# Substitutions in a minibinder against RsfS

On the bacterial ribosomal silencing factor RsfS, several strands carrying aromatic and aliphatic side chains lie beside a helical stretch rich in isoleucine and leucine. Together with nearby loops, they form a largely hydrophobic surface dotted with acidic residues. An 85-residue helical minibinder was modelled covering this surface with its first two helices. Every structure and outcome described here was computed, and none was measured.

Target sequence: MNVEEKAKRCAELAGDYKAEQIVLLNVQGLCSYADYFVICSGRSTRQVQGIADHIEQEMKKHGIRPLGVEGLREGHWVLMDYDDVIVHIFYEPIREIYDLEGLWIDAKTEYLSTVQG

Starting binder: SLNKLVVSMIEAMMAKQPDPEDLKTKEKVEYYLKRANLLIFDAENAKESYENSKEDYSKDIEEVKEMIEKLEKYKKELEERLKEL

In silico complex, binder last:
């Protein structure tokens, strides 16, 4: 699975668990820590946790485990480190405050709807 | 590592902080106060993660402490700005 396929798979899995405002950022050449960010929101901290757990469980079926997960207990800003892909799951009210997309205005951006296949 | 990514993102967000004098409404000041508090929370978590590591992250811990000090100073400037509005 190449990096773009991995990022899109994480985005699809987030959508399966009803994540909202799913965005893929190609940060290759702009960020030294990853090539893609997947950014999405949950309506509650429990849904944020559920999205993260769903992604982790489904990716594990393909033999892909995260190198690290941060913020899961709080469910405010969860980061899942899939090496060249970082998944960011925000509790919806928190996402606008951080404005993470604004940090990478030069990144190629793809917006996905929640039920898109 | 994930701690280094978090710290670098906090630094980038701090660089986008407006001068409090440019904030013309209480609502805008309160927005950046809330944002600063969230950044401090994330910085404290990163510091704790470094402190709990078996490896020596003393330099990284010091960097994060300075970051928190800057954020707290900015909060106080925002609080003073709020009194003016």
């Amino acid at each position: 699975m190449n990096v773009e396929e991995k990022a899109k798979r994480c985005a699809e899995l987030a959508g399966d668990y009803k994540a909202e405002q799913i965005v893929l950022l190609n940060v290759q050449g702009l960020c030294s820590y990853a090539d893609y960010f997947v950014i999405c929101s949950g309506r509650s901290t429990r849904q944020v946790q559920g999205i993260a757990d769903h992604i982790e469980q489904e990716m594990k079926k393909h033999g892909i485990r995260p190198l690290g997960v941060e913020g899961l207990r709080e469910g405010h800003w969860v980061l899942m480190d899939y090496d060249d892909v970082i998944v960011h799951i925000f509790y919806e009210p928190i996402r606008e405050i951080y404005d993470l997309e604004g940090l990478w205005i030069d990144a190629k951006t793809e917006y996905l709807s929640t039920v898109q296949g | 590592s994930l701690n280094k990514l978090v710290v670098s993102m906090i630094e980038a967000m701090m660089a986008k902080q407006p001068d409090p004098e440019d904030l013309k409404t209480k609502e805008k000041v309160e927005y950046y106060l809330k944002r600063a508090n969230l950044l401090i929370f994330d910085a404290e978590n990163a510091k704790e993660s470094y402190e709990n590591s078996k490896e020596d992250y003393s330099k990284d811990i010091e960097e994060v402490k300075e970051m928190i000090e800057k954020l707290e100073k900015y909060k106080k400037e925002l609080e003073e700005r709020l009194k003016e509005l």

In the starting model, the binder's first helix ran across the target's strands toward Leu103, while its second lay along the target's Ile94, Ile97 and Tyr98. A script chose the substitutions, and each trial was built on and compared with the incumbent, the best design up to that point.

## Trial 1: D42L

Carrying D42L, the complex was predicted to be far less stable than the starting design. Asp42, in the binder's second helix, had rested against the target's Trp77 and Tyr98 and formed a hydrogen bond with the tyrosine. With leucine there, the binder could not be placed reliably. Leucine is similar in size, but its side chain cannot hydrogen-bond, which suggests that the polar link mattered. Asp42 stayed.

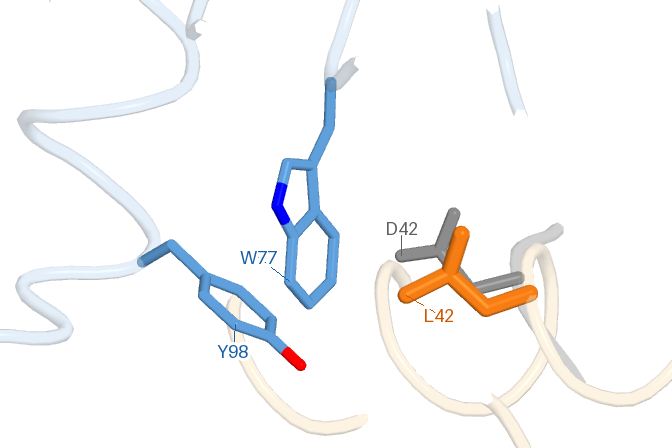
D42L is shown with the old side chain in gray, the new one in orange, and the target's Trp77 and Tyr98 in blue. In every panel, a dashed line is a polar contact in that particular model; the text follows the consensus of the predictions, so the two can differ.

## Trial 2: K59E

With K59E, predicted binding held about steady. Position 59 lay in the binder's third helix, where neither lysine nor glutamate kept in touch with the target. That probably explains why reversing the charge mattered so little. The substitution was not kept.

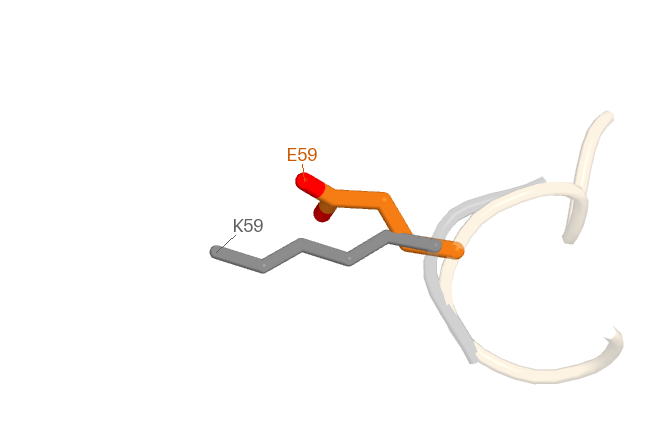
K59E is shown with no target residue near enough to draw.

## Trial 3: R35I

The computed verdict on R35I was strongly destabilizing for binding. Arg35, in the binder's second helix, had leaned on the target's Ile97, and the variant gave no trustworthy binding arrangement. Although isoleucine might seem a natural partner for another isoleucine, its short, branched side chain may have lacked the reach or the polar tip that arginine supplied. Arg35 remained.

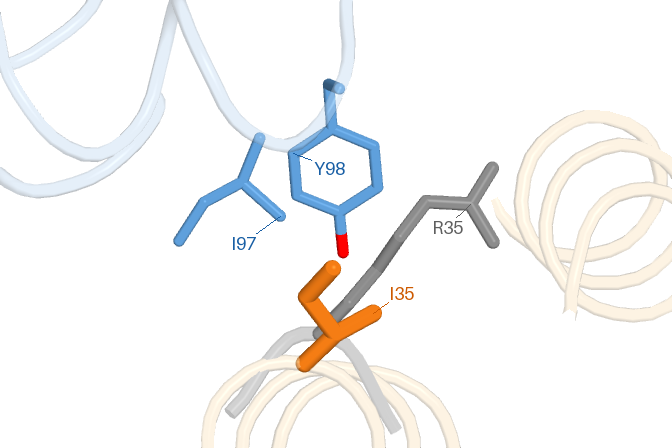
R35I is shown beside the target's Ile97 and Tyr98.

## Trial 4: L2K/D42L

Carrying L2K/D42L, the modelled complex appeared far less stable than the incumbent. The binder's Leu2, at the start of the first helix, had covered the target's Gly68, Val69, Glu70, Leu79 and Asp81, while its Asp42 had hydrogen-bonded to the target's Tyr98. With both replaced, the binder's placement became uncertain, and the pair was dropped. D42L had already done similar damage alone, so the lysine's own effect could not be read.

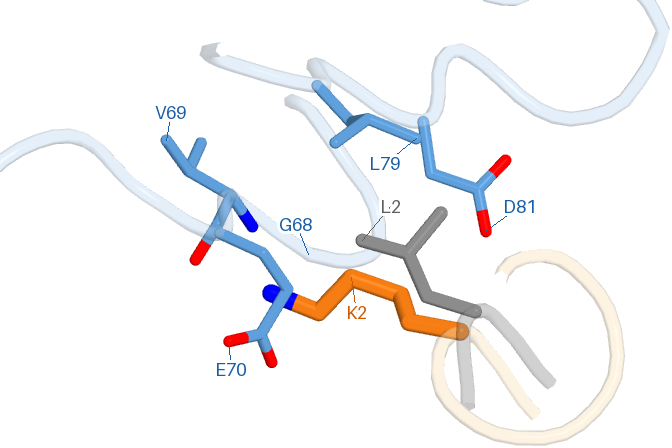
L2K is shown with the variant laid onto the earlier design's pose, near the target's Gly68, Val69, Glu70, Leu79 and Asp81.

## Trial 5: M9S

With M9S, predicted binding weakened sharply. Met9 had reached from the middle of the binder's first helix in among the target's Trp77, His88, Leu100 and Trp104. The serine variant had no dependable docked position. Methionine is long and flexible enough to fit around aromatic rings, and a short, polar serine probably left that space unfilled. Met9 was retained.

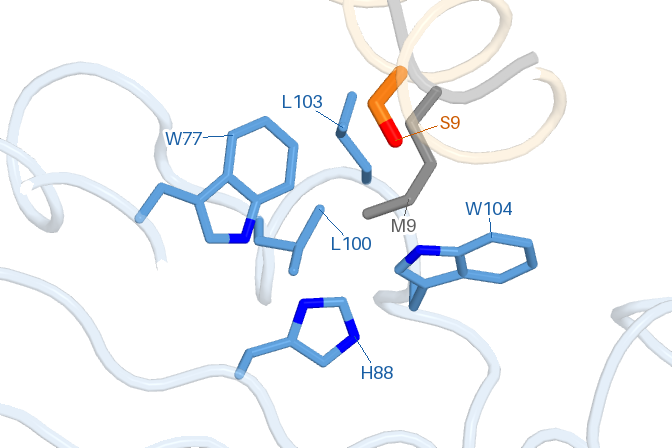
M9S is shown among the target's Trp77, His88, Leu100, Leu103 and Trp104.

## Trial 6: L5D

L5D was predicted to destabilize binding severely. Leu5, a turn earlier than Met9 on the binder's first helix, had nestled against the target's Tyr33 and Ile86. With aspartate, no convincing complex emerged. Burying a carboxylate means stripping away its water, a cost these neighbours were unlikely to repay. The incumbent stood.

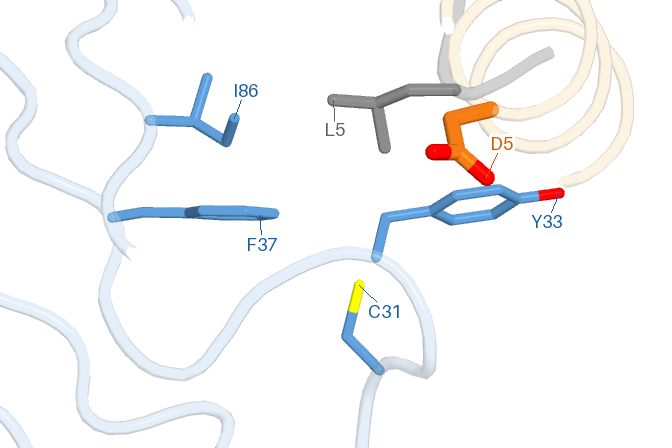
L5D is shown with the variant superimposed on the earlier design's pose, near the target's Cys31, Tyr33, Phe37 and Ile86.

## Trial 7: K16I

Carrying K16I, the complex was computed to be about as stable as the incumbent. Lys16, at the end of the binder's first helix, had hydrogen-bonded to the backbone of the target's Gly102 and lain against Leu103. Isoleucine lost the bond and only grazed Leu103.

Elsewhere, the binder's Ser8 and Leu39 gained contact with the target's Tyr33 and Tyr98, respectively, while its Asp42 stopped packing against Tyr98. Either the gains offset the losses or the lysine's bond was worth little. K16I was not adopted.

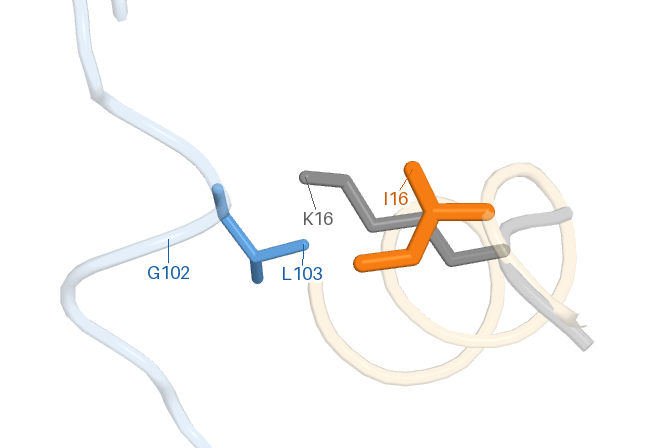
K16I is shown next to the target's Gly102 and Leu103.

## Trial 8: L5Q

With L5Q, modelled binding became much weaker. Where the binder's Leu5 had met the target's Tyr33 and Ile86, glutamine left no well-defined interface to inspect. Glutamine is uncharged, so charge alone could not explain both this result and L5D. The likelier common cause was the loss of a hydrophobic side chain, and leucine stayed.

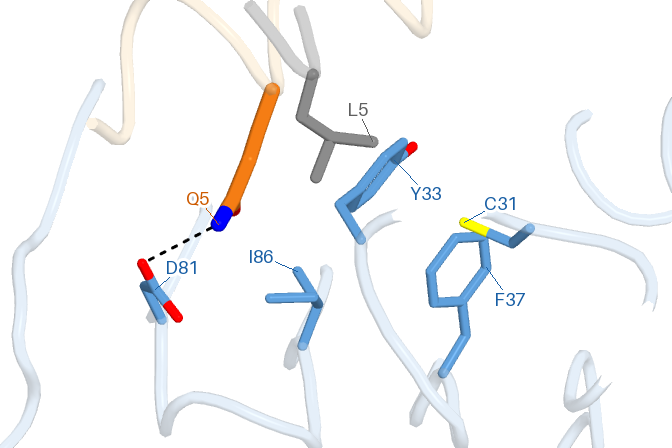
L5Q is shown with the target's Cys31, Tyr33, Phe37, Asp81 and Ile86.

## Trial 9: Y31H

The prediction for Y31H came out as stabilizing for binding. Tyr31, in the binder's second helix, had only brushed the target's Glu96 and Ile97. Histidine settled against Ile97, and farther along the helix the binder's Leu39 picked up the target's Tyr98. The smaller ring may have let this helix sit more snugly. The Y31H design became the incumbent.

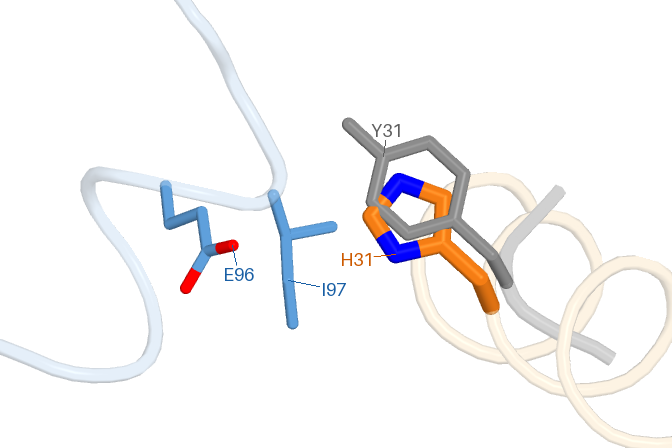
Y31H is shown beside the target's Glu96 and Ile97.

## Trial 10: L5E

Carrying L5E, the complex was predicted to be far less stable than the new incumbent. The binder's Leu5 had touched the target's Tyr33 and Ile86, whereas glutamate put its negative charge near the target's Asp81. The binder's Val6 also lost hold of the target's Leu79. Repulsion probably added to the cost of removing leucine, already seen with aspartate and glutamine. L5E was discarded.

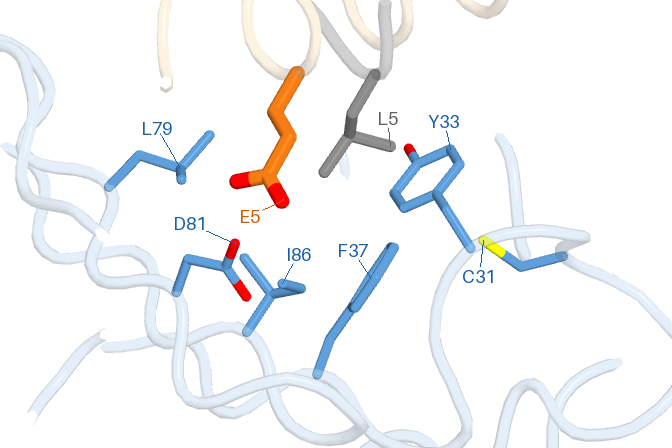
L5E is shown with target residues including Tyr33, Leu79, Asp81 and Ile86.

## Trial 11: E21K

With E21K, predicted binding was essentially unchanged. Position 21 sat in the loop after the binder's first helix and made no lasting target contact with either residue. A positive charge might be expected to suit an acidic target, but here it found no partner. Glu21 was kept.

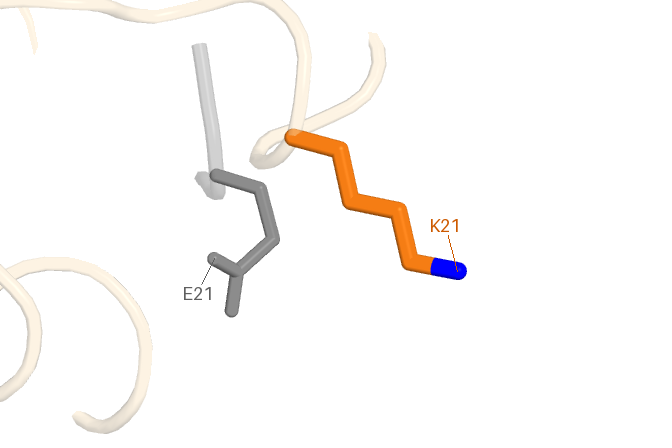
E21K is shown with no target residue within drawing range.

## Trial 12: L2H

L2H was computed to be neutral for binding. Histidine kept leucine's contacts with the target's Gly68, Glu70 and Asp81 and gave up Val69 and Leu79. It also touched the target's Leu67 and hydrogen-bonded to its backbone.

Nearby, the binder's Leu5 shifted from the target's Ile86 to Leu79 and Asp81, its Val6 moved from Leu79 to Glu70, and its Met9 lost Leu100. These exchanges apparently cancelled out, and the incumbent remained.

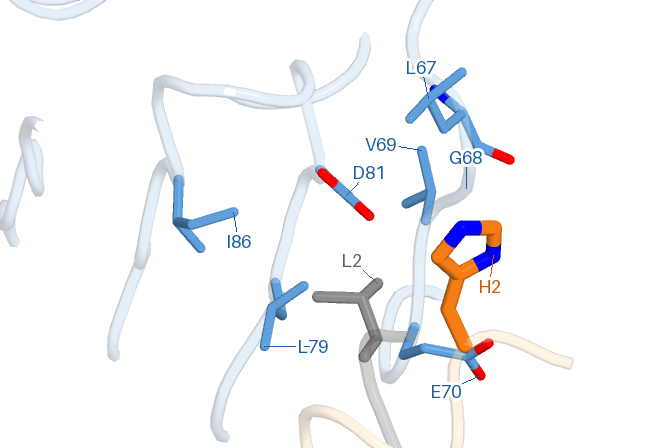
L2H is shown with target residues including Leu67, Gly68, Glu70 and Asp81.

## Trial 13: Q17D/S49G

Carrying Q17D/S49G, the modelled complex appeared more stable than the incumbent. Binder position 17 lay in the loop just after the first helix and position 49 in the second helix, and neither engaged the target steadily before or after. The new contact arose elsewhere, between the binder's Met13 and the target's Leu100. A subtle shift of the helices is possible, but the contacts did not establish a cause, and neither substitution could be credited alone. Both were carried forward alongside Y31H.

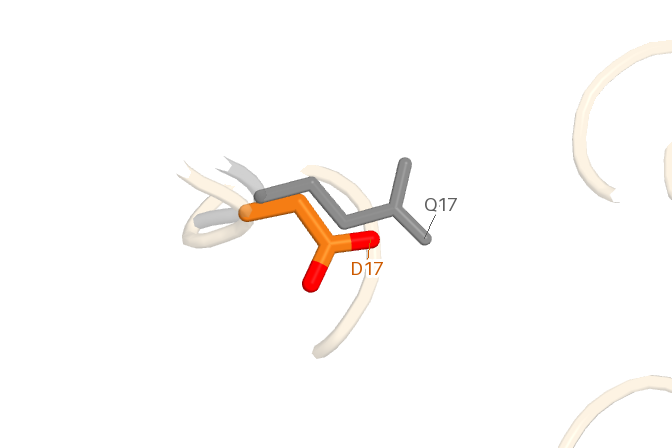
Q17D is shown with no target residue close enough to appear.

## Trial 14: L2Y

With L2Y, predicted binding fell steeply. Tyrosine touched the target's Gly68 and Glu70 but lost leucine's contacts with Val69, Leu79 and Asp81. The binder's Leu5 traded the target's Ile86 for Asp81, its Val6 traded Leu79 for Glu70, and its Met9 traded Leu100 for Tyr33. Since histidine had been tolerated, the larger ring may have been too bulky for this end of the helix to seat well. L2Y was set aside.

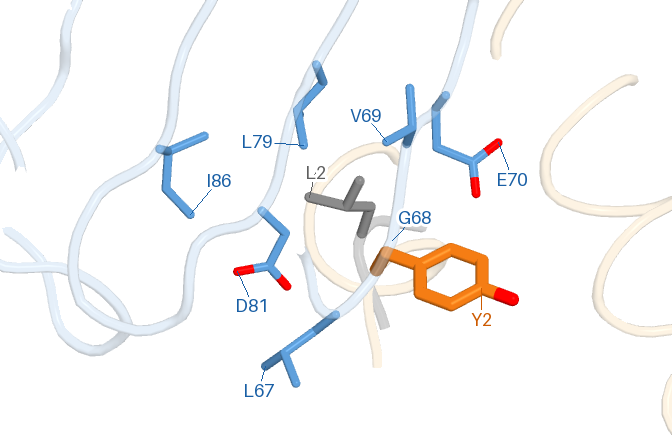
L2Y is shown with target residues including Gly68, Val69, Glu70, Leu79 and Asp81.

## Trial 15: H31G

The computed verdict on H31G was destabilizing for binding. The binder's His31 had rested on the target's Ile97, and glycine, lacking a side chain, made no persistent contact. The binder's Met13 also parted from the target's Leu100. Shrinking this residue further than histidine thus did not help, perhaps because glycine both removed the packing and loosened the helix. His31 stayed.

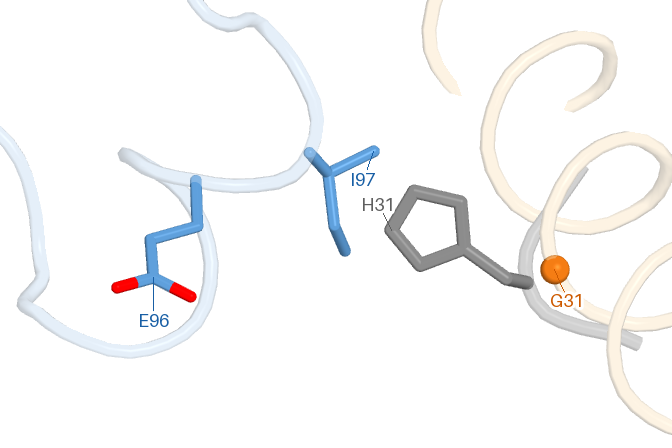
H31G is shown near the target's Glu96 and Ile97.

## Trial 16: L39A

Carrying L39A, the complex was predicted to be much less stable than the incumbent. Leu39, in the binder's second helix, had pressed against the target's Tyr98. In the variant, that tyrosine instead hydrogen-bonded to the binder's backbone at positions 38 and 39.

The binder's Arg35 lost a hydrogen bond to the backbone of the target's Ile97, and the binder's Val6 and Met9 lost the target's Leu79 and Leu103, respectively. The new bonds apparently could not make up for the missing leucine and the wider disturbance, so Leu39 was retained.

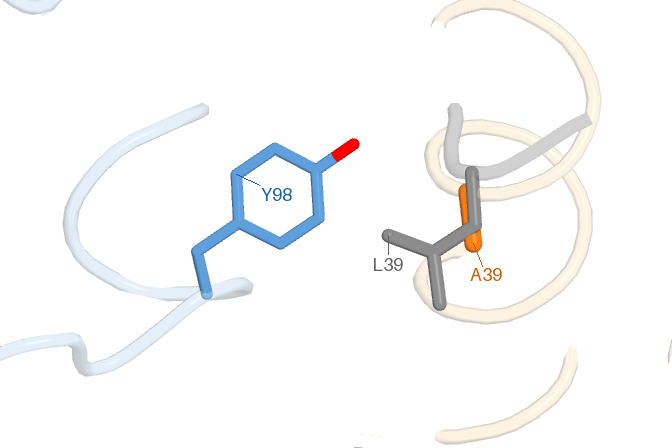
L39A is shown beside the target's Tyr98.

## Trial 17: A12F

With A12F, modelled binding weakened greatly. Ala12, in the binder's first helix, had fitted against the target's Leu103, while phenylalanine reached Trp104 instead. The binder's Val6 and Met13 came away from the target's Leu79 and Leu100, and its Arg35 lost the bond to the Ile97 backbone. Losses on both helices suggest that the ring acted as a wedge in a tight space. Alanine stayed.

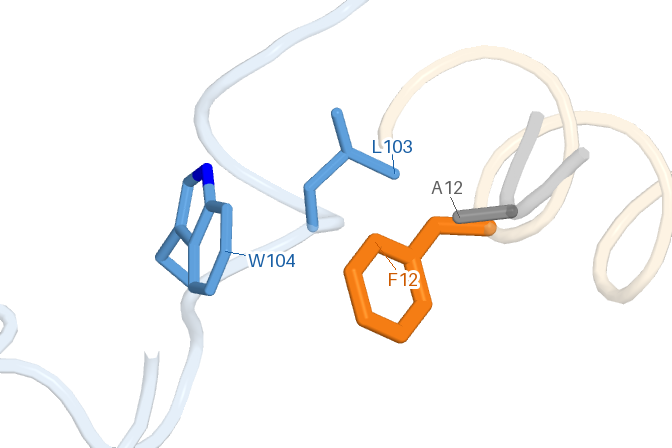
A12F is shown with the target's Leu103 and Trp104.

## Trial 18: L2A

L2A was predicted to stabilize binding. Alanine kept only Gly68 and Glu70 from leucine's partners on the target, but its neighbours filled in. The binder's Leu5 gained the target's Leu79 and Asp81, and its Val6 gained Glu70, although its Met9 lost Leu103.

Tyrosine had touched the same target residues as alanine with the opposite outcome, which points to size. A methyl group may have let the helix settle against the strands, and unlike histidine or tyrosine it preserved the contact between the binder's Val6 and the target's Leu79. L2A joined the incumbent.

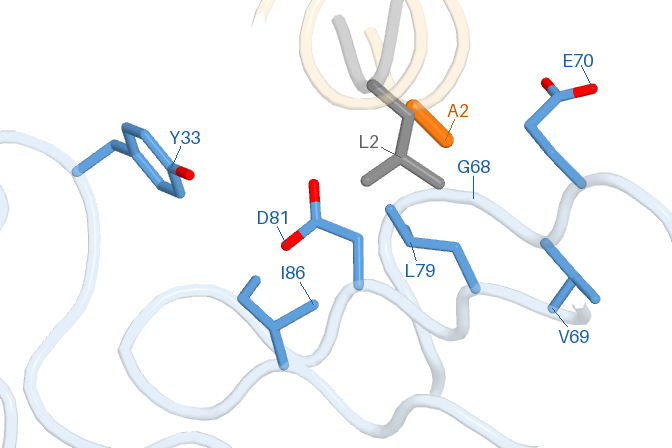
L2A is shown with target residues including Gly68, Glu70, Leu79 and Asp81.

## Trial 19: S8A

Carrying S8A, the modelled complex appeared about as stable as the incumbent. Ser8, in the binder's first helix, had merely skimmed the target's Tyr33, and alanine did the same. The hydroxyl seemed to matter little at this edge of the interface, and the substitution was not kept.

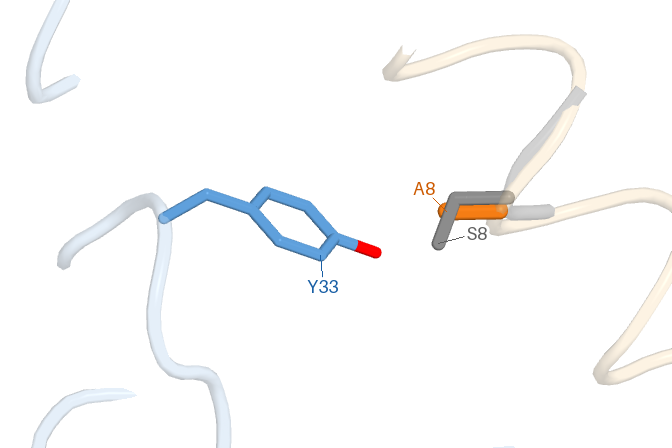
S8A is shown next to the target's Tyr33.

## The resulting design: L2A/Q17D/Y31H/S49G

The best design overall carried L2A/Q17D/Y31H/S49G. It was predicted to bind far better than the starting design, and its interface was modelled with confidence.

Final binder: SANKLVVSMIEAMMAKDPDPEDLKTKEKVEHYLKRANLLIFDAENAKEGYENSKEDYSKDIEEVKEMIEKLEKYKKELEERLKEL

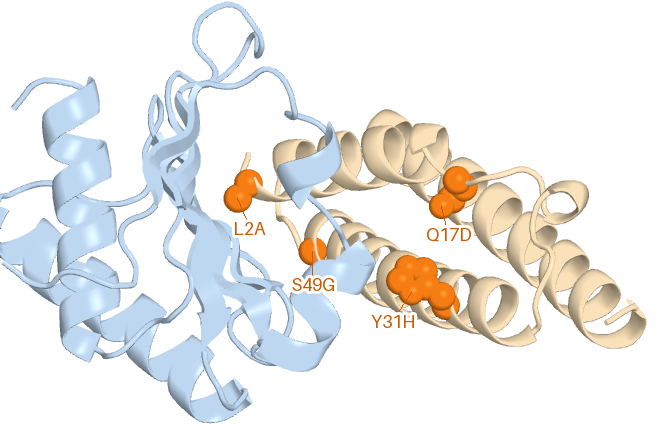
The whole final complex is shown with the target in pale blue, the binder in pale orange, and the side chains that differ from the start as orange spheres.

## What RsfS wants from a binder

On the binder's first helix, the predictions favored hydrophobic side chains at positions 5 and 9. In the final model, Leu5 lay against the target's Tyr33, Leu79 and Asp81, and Met9 sat among its Tyr33, Phe37, Trp77, Leu79 and His88. The binder's Val6 and Met13 extended this face, though neither was varied. Small residues were preferred at binder positions 2 and 12, where alanine faced the target's Gly68 and Leu103, respectively.

On the second helix, the predictions favored a mix of packing and hydrogen bonds around the target's Ile97 and Tyr98. The binder supplied a compact ring at His31, a long hydrogen-bond donor at Arg35, hydrophobic bulk at Leu39 and a hydrogen-bond acceptor at Asp42. Its Lys34, Leu38 and Phe41 also made contact but went untested. Away from the interface, Q17D/S49G was favored as a pair, while the substitutions tried at binder positions 8, 16, 21 and 59 made little difference.

The predictions argued against polar or acidic residues at binder position 5, a short polar one at 9, and large aromatics at 2 or 12. They also disfavored trimming His31 to glycine or Leu39 to alanine, and replacing Arg35 or Asp42 with an aliphatic residue, however hydrophobic the facing surface looked.